Interviewer: A valine on a helix sits where this nanobody's CDR loops converge on its target, an HxlR family transcriptional regulator from Bacteroidota.

The target: MYERKIKEDLDCGIIVAMKVFGAKWKPCIIDAISRGAKRPSELHREITTTSARVIDMQLSELVTYGVVSKKIHQGFPLCVEYSLTPLGESIVPLLAQLNAWGLKNKELVKKIDANSDNNEVLSAGKIKWNAASTICQ

The starting nanobody: QLQLVESGGGLVQAGGSMRLSCAASGTIRPFGMGWHRQAPGKQRELVAKIIVSRPTYDDSVKGRFTISRDNTKNTVYLQMNSLKVEDTAVYYCAARRSIFSLETYWGQGTQVTVSS

The predicted pose of the binder on its target:
Amino acid sequence: MYERKIKEDLDCGIIVAMKVFGAKWKPCIIDAISRGAKRPSELHREITTTSARVIDMQLSELVTYGVVSKKIHQGFPLCVEYSLTPLGESIVPLLAQLNAWGLKNKELVKKIDANSDNNEVLSAGKIKWNAASTICQ
Amino acid sequence: QLQLVESGGGLVQAGGSMRLSCAASGTIRPFGMGWHRQAPGKQRELVAKIIVSRPTYDDSVKGRFTISRDNTKNTVYLQMNSLKVEDTAVYYCAARRSIFSLETYWGQGTQVTVSS
């Protein structure tokens, strides 16, 4: 019996990139750490559009993929600090380019969404459609 | 608000060395800082930048110039060695606050003059 599956193509560079940092809040976490945020409380305070639990989950995934390193300082009080690895630092300019593309094209995307609203495509429930820049502010 | 203050410029003989400094005021650490230069009658061009801890150099200065930053002082440095007359320009510090900001903050500029 032949089984057909949609195989994740890990030889495809964009699929690899999206697997590593393509989640909703990971760019915001990477940016905050790149600017000196290093403790969980600082990250939670900077990224307020989602819960601390969601931030901690995505931060843990970034640690798993080697984008972020976690350091535990023994003492009183116990202190956890995060920093970017060399791999994580290599992602920063890529995210800046994605953001530049998004900003350059934002008016077109807003116009398309407005036409969809005129056709009542988004009427089911209130969807908070905030750009990533709003979320990361 | 982010204000940039350059220092360290002046006159130097060809083959000499000079170090430029740029302090960023405020409590926010920029994700990237760098140096641009503008020679008379020419466009401002990138010399070197450092994003987080990763430096990038224009080909004309590779091996001669070194950019570094001190995050505790919010300061970026440009060590310029083996200076040539063609390095004569006004040097401008530049900074970007975050990945999500396109805004570039500029210093006032400092003159570097390399005499033969």
């Amino acid at each position: 019996m032949y089984e057909r599956k949609i195989k994740e193509d890990l030889d495809c560079g964009i699929i690899v990139a999206m697997k590593v940092f393509g989640a909703k809040w990971k760019p915001c976490i990477i940016d905050a750490i790149s600017r000196g945020a290093k403790r969980p409380s600082e990250l939670h305070r900077e990224i307020t559009t989602t819960s601390a639990r969601v931030i901690d989950m995505q931060l843990s995934e970034l640690v798993t993929y080697g984008v972020v390193s976690k350091k535990i300082h023994q003492g009183f009080p116990l202190c956890v600090e995060y920093s970017l690895t060399p791999l994580g630092e290599s992602i920063v300019p890529l995210l800046a380019q994605l953001n530049a593309w998004g900003l350059k094209n934002k008016e077109l995307v807003k116009k398309i969404d407005a036409n969809s609203d005129n056709n009542e495509v988004l009427s089911a429930g209130k969807i908070k459609w905030n750009a990533a820049s709003t979320i990361c502010q | 608000q982010l204000q940039l203050v350059e220092s360290g410029g002046g006159l130097v003989q060809a083959g000499g060395s000079m170090r430029l400094s740029c302090a960023a005021s405020g409590t926010i650490r920029p994700f990237g800082m760098g140096w641009h230069r503008q020679a008379p009658g020419k466009q401002r061009e990138l010399v070197a930048k450092i994003i987080v801890s990763r430096p990038t150099y224009d080909d004309s200065v590779k091996g001669r110039f070194t950019i570094s930053r001190d995050n505790t002082k919010n300061t970026v440095y440009l060590q310029m060695n083996s200076l040539k007359v063609e390095d004569t320009a006004v040097y401008y510090c530049a900074a970007r606050r975050s990945i999500f900001s396109l805004e570039t903050y500029w210093g006032q500029g400092t003159q570097v003059t390399v005499s033969s």

How should we read the comparisons?

Designer: Every structure is modelled, and every binding outcome is predicted from that model, not measured. Numbering runs sequentially along each chain. Each round changes binder residues in the incumbent, the best design so far.

Interviewer: Round one is V52→G + R54→I in CDR2. V52 rests against target S34, L84, E89 and that valine, V92; R54 meets target S90. Does the model predict enhanced binding?

Designer: No, it predicts reduced binding, with no reliable pose. Glycine probably leaves valine's space empty. The start remains the incumbent.

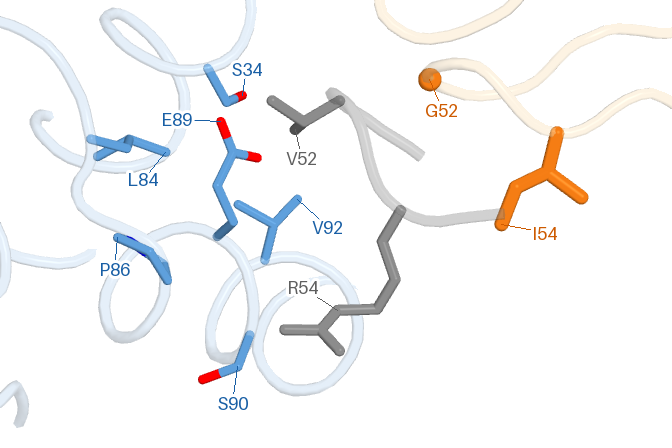
V52→G + R54→I near target S34, L84, S90 and V92, with old side chains gray, new ones orange and target residues blue. Each close-up shows one of several predicted models, with close polar atoms joined by dashes; only those that persist from model to model count as bonds in the text.

Interviewer: V52→Y + S98→Y alters the same binder valine and a CDR3 serine grazing target D31 and R35. Is it predicted to bind more strongly?

Designer: No, more weakly, and its placement is uncertain. Tyrosine may be too bulky at either position.

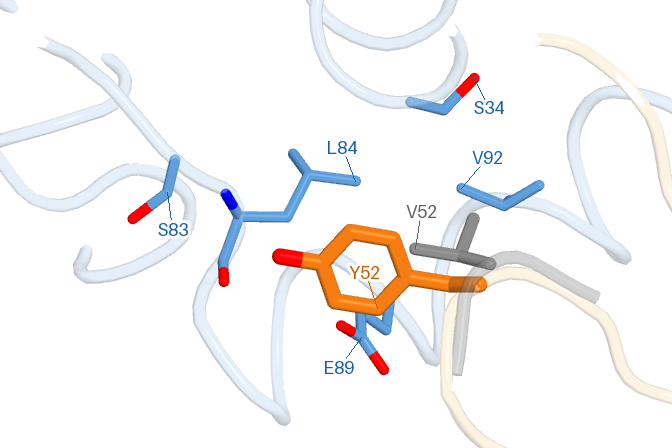
V52→Y laid onto the earlier pose, near target S34, L84 and E89.

Interviewer: In CDR1, R29 touches target R35 and G36. In CDR3, F100 lies against target P27, C28, D31, N99 and C136. With R29→I + F100→P, does the binder become less sticky in the model?

Designer: Yes, it is predicted to be less sticky, with no dependable pose. Proline lacks both the aromatic ring and a backbone NH, which could matter, though R29→I may contribute.

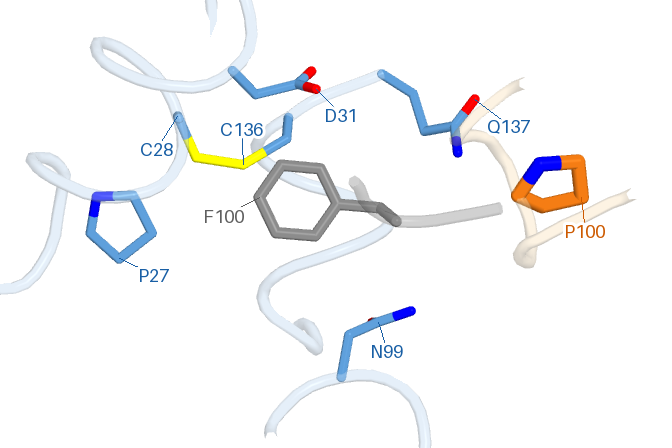
F100→P laid onto the earlier pose, near target P27, C28 and N99.

Interviewer: R54→H + I99→H changes the arginine beside target S90 and a CDR3 isoleucine nestled among target I30, D31, V92, L95 and A96. Does it enhance predicted binding?

Designer: No, it reduces predicted binding and leaves the pose unresolved. Polar histidine probably suits that largely hydrophobic, helical patch poorly.

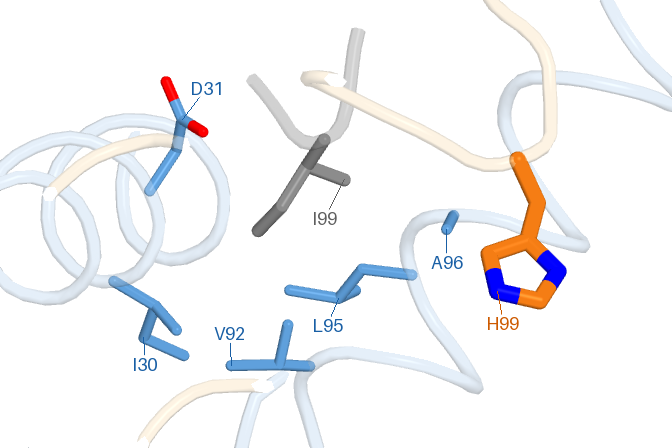
I99→H laid onto the earlier pose, near target I30, V92 and L95.

Interviewer: S98→N + I99→L alters the serine near target D31 and the isoleucine in that patch. Is stronger binding predicted?

Designer: No, weaker binding is predicted, without a trustworthy pose. Leucine is also hydrophobic, so branching may matter, unless asparagine is responsible.

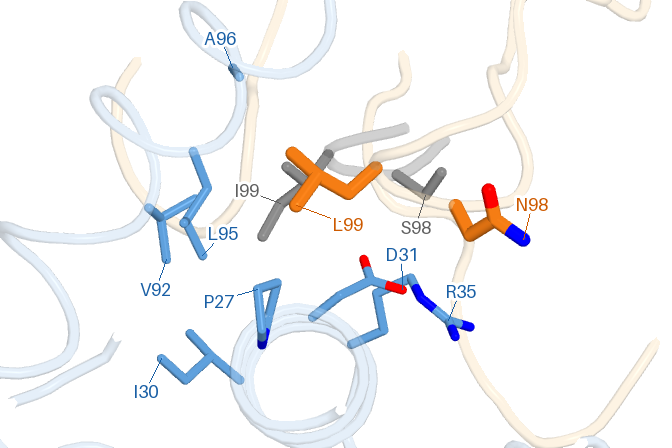
S98→N + I99→L near target D31, R35, V92 and L95.

Interviewer: With I51→L + R54→S, at CDR2's contacts with target V92 and S90, does modelled stickiness fall?

Designer: Yes, it falls in the model, and no clear pose emerges. Reshaping one contact and shortening the other may loosen the fit.

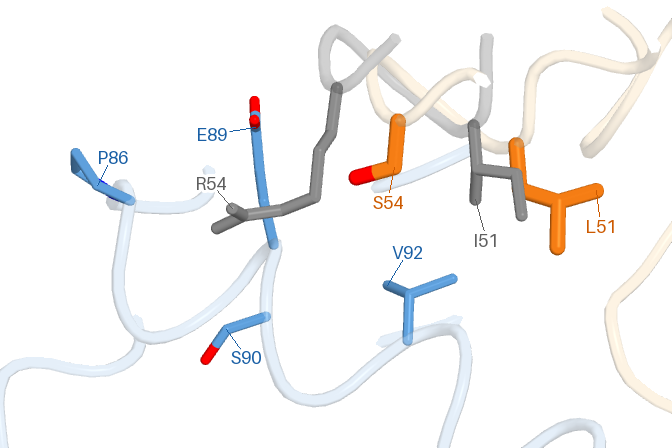
I51→L + R54→S near target S90 and V92.

Interviewer: Binder S53 hydrogen-bonds to target E89, beside R54's contact with target S90. Does S53→N + R54→S enhance computed binding?

Designer: No, computed binding drops, and the pose is uncertain. Asparagine may misplace that hydrogen bond, but R54→S could explain both this round and the previous one.

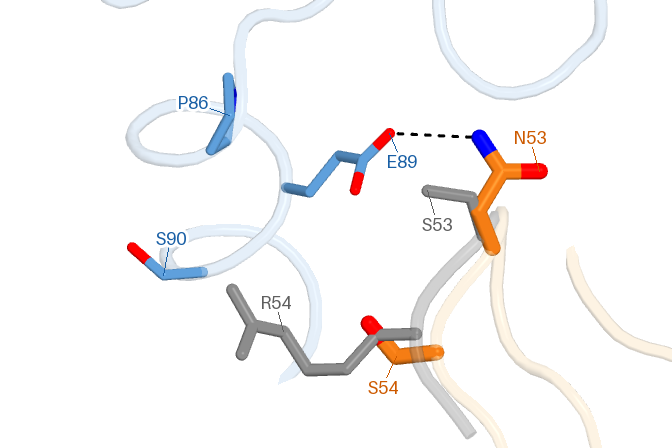
S53→N + R54→S near target E89 and S90.

Interviewer: F31→W + R54→Y changes CDR1's contact with target V92 and CDR2's with target S90. Is it predicted to bind more strongly?

Designer: No, more weakly, with no settled placement. Tryptophan may crowd the site, or the arginine may be missed.

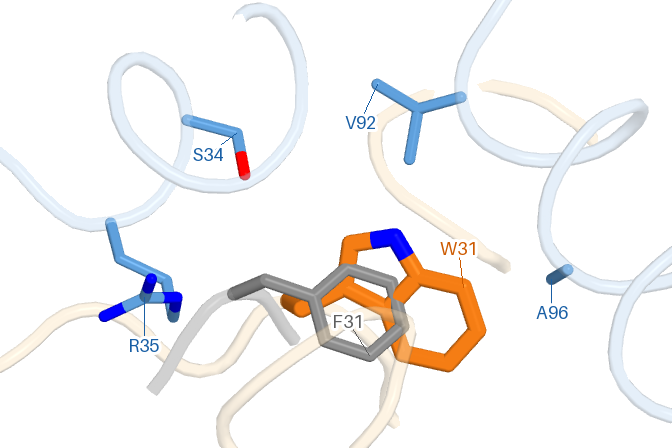
F31→W near target S34, R35 and V92.

Interviewer: In CDR1, I28 has no consistent partner, while F31 touches target V92. With I28→R + F31→Y, is the binder expected to become less sticky?

Designer: No, it is predicted to be stickier, and becomes the incumbent. Y31 keeps the contact with target V92. R28 touches target A37 and forms a salt bridge with target E46, though it approaches the target's positive R35. Either change could supply the gain.

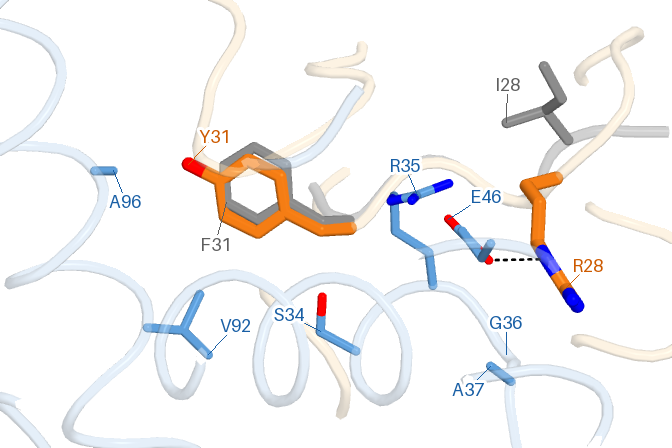
I28→R + F31→Y near target R35, A37, E46 and V92.

Interviewer: I99 now touches target D31, V92, L95 and A96, with backbone hydrogen bonds to D31 and N99. F100 keeps its patch around target P27. Does I99→R + F100→R enhance predicted binding?

Designer: No, it greatly reduces predicted binding, leaving no credible pose. Burying positive charges against largely nonpolar surfaces is probably costly, even near the target's acidic D31.

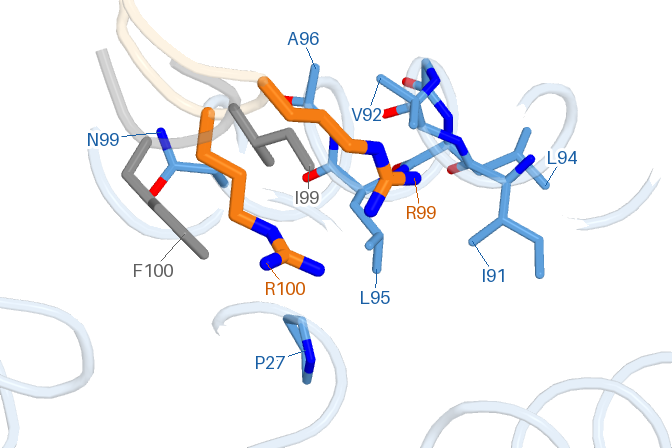
I99→R + F100→R laid onto the earlier pose, near target P27, V92, L95 and N99.

Interviewer: I99→L + L102→F changes that same isoleucine and a CDR3 leucine touching target A100 and L103. Is stronger binding expected?

Designer: No, much weaker binding is expected, with the pose undetermined. Both variants carrying I99→L lose, suggesting that isoleucine's shape matters, though neither isolates it.

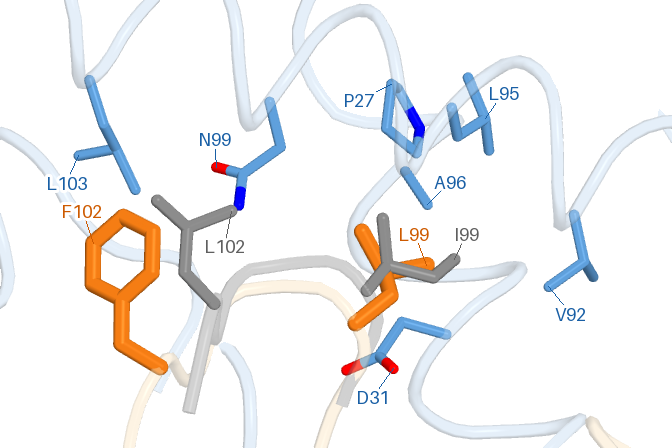
I99→L + L102→F near target V92, L95 and L103.

Interviewer: S53→Y + L102→M replaces the serine bonded to target E89 and the leucine against target A100 and L103. Does the modelled binder become less sticky?

Designer: Yes, far less sticky in the prediction, with no reliable placement. Tyrosine may not fit where serine does, and flexible methionine may pack less well.

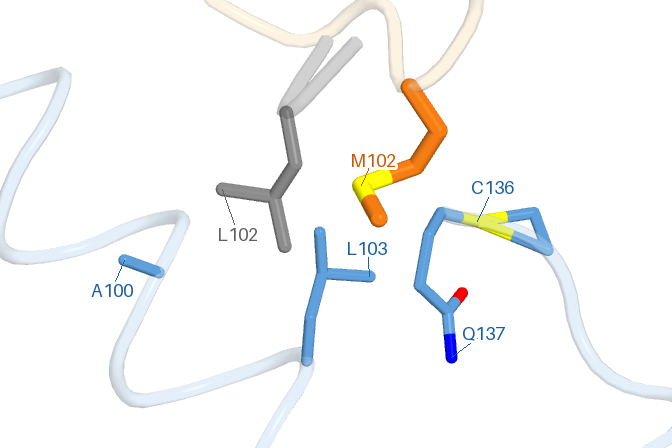
L102→M near target A100 and L103.

Interviewer: R28→T + V52→G alters the arginine paired with target E46 and the valine against target S34, L84 and E89. Does it enhance computed binding?

Designer: No, computed binding falls sharply, without a clear pose. As in round one, lost valine packing is a plausible cause, though threonine may contribute.

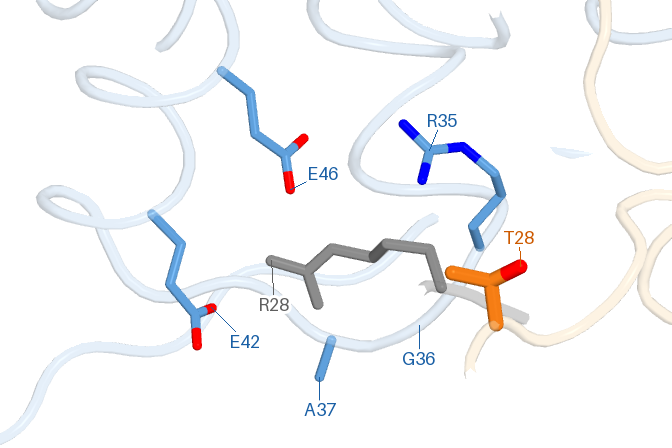
R28→T near target R35, A37 and E46.

Interviewer: R28→V + S53→R changes the partners of target E46 and E89. Is it predicted to bind more strongly?

Designer: No, more weakly. R53 forms a salt bridge with target E89 and a hydrogen bond to target L84's backbone. However, V28 has no consistent contact, binder R29 leaves target G36, and binder V52 leaves target L84. Those losses may outweigh the new bonds.

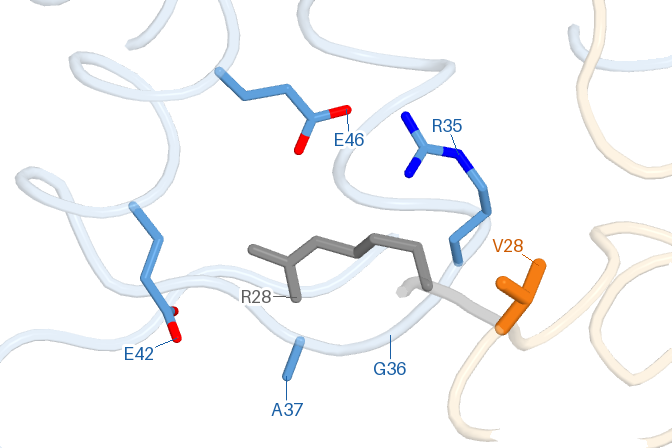
R28→V near target R35, A37 and E46.

Interviewer: Y31→F + F100→W alters the rings against target V92 and the patch around target P27 and C28. Does predicted stickiness drop?

Designer: Yes, the predicted drop is large, and the pose is uncertain. The start accommodates F31, so tryptophan's bulk is the likelier cause.

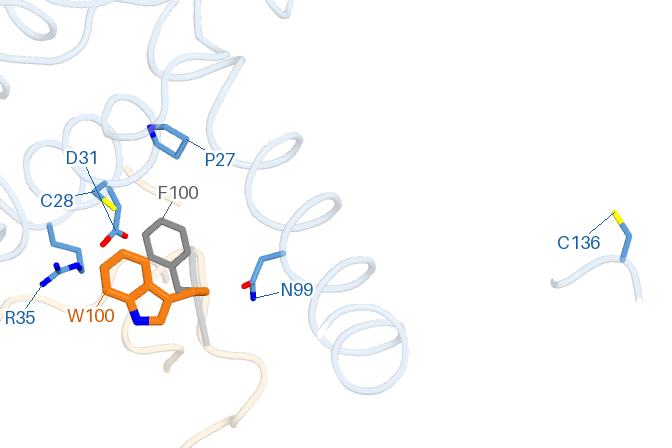
F100→W near target P27, C28, N99 and C136.

Interviewer: R28→S + S101→E replaces the arginine near target R35, A37 and E46, and a CDR3 serine grazing target N99. Does it enhance predicted binding?

Designer: Yes, it greatly enhances predicted binding, and both changes are kept. S28 only brushes target R35, and E101 only brushes target N99. Elsewhere, binder S98 gains a hydrogen bond to target D31 and binder F100 reaches target T134, while binder R29 and I99 lose target G36 and A96, respectively. Less positive charge may ease repulsion from target R35, but the contacts don't clearly explain so large a gain.

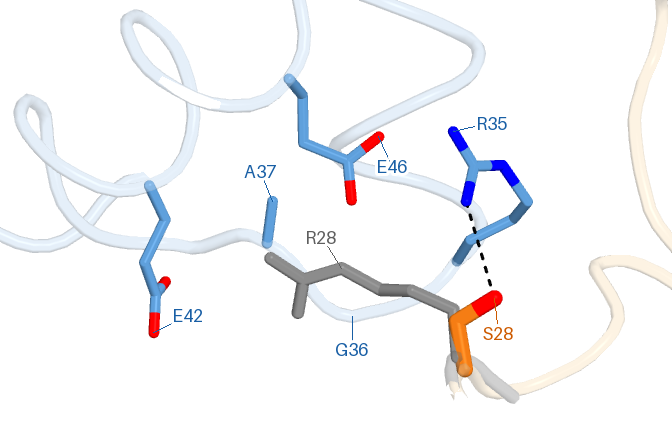
R28→S near target R35, A37 and E46.

Interviewer: Which design is best overall?

Designer: That incumbent, which carries I28→S + F31→Y + S101→E and is predicted to bind far better than the start.

Its sequence: QLQLVESGGGLVQAGGSMRLSCAASGTSRPYGMGWHRQAPGKQRELVAKIIVSRPTYDDSVKGRFTISRDNTKNTVYLQMNSLKVEDTAVYYCAARRSIFELETYWGQGTQVTVSS

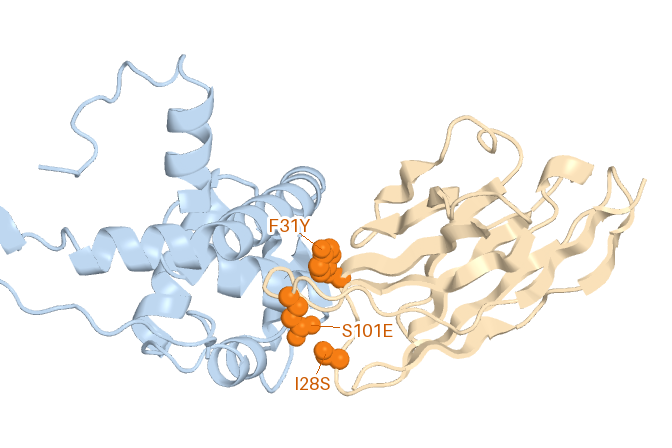
The final complex, with the target pale blue, the binder pale orange and the side chains from I28→S + F31→Y + S101→E as orange spheres.

Interviewer: What does this target want from a binder?

Designer: The predictions favor a hydrophobic CDR3: branched I99 against target V92 and L95, aromatic F100 against target P27, C28 and the loop from T134 to C136, and aliphatic L102 against target A100 and L103. Small polar side chains supply hydrogen bonds, from S98 to target D31 and from S53 to target E89. Binder Y31 and I51 cover target V92 with a ring and a branched chain, while compact V52 fits against target S34 and L84.

They also favor binder S28 and E101 together, without the salt bridge to target E46. They disfavor variants with arginines at 99 and 100, leucine or histidine at 99, proline or tryptophan at 100, and glycine or tyrosine at 52. Every variant replacing S53 or R54 also loses. Because the changes come in pairs, each preference at a single position remains an inference.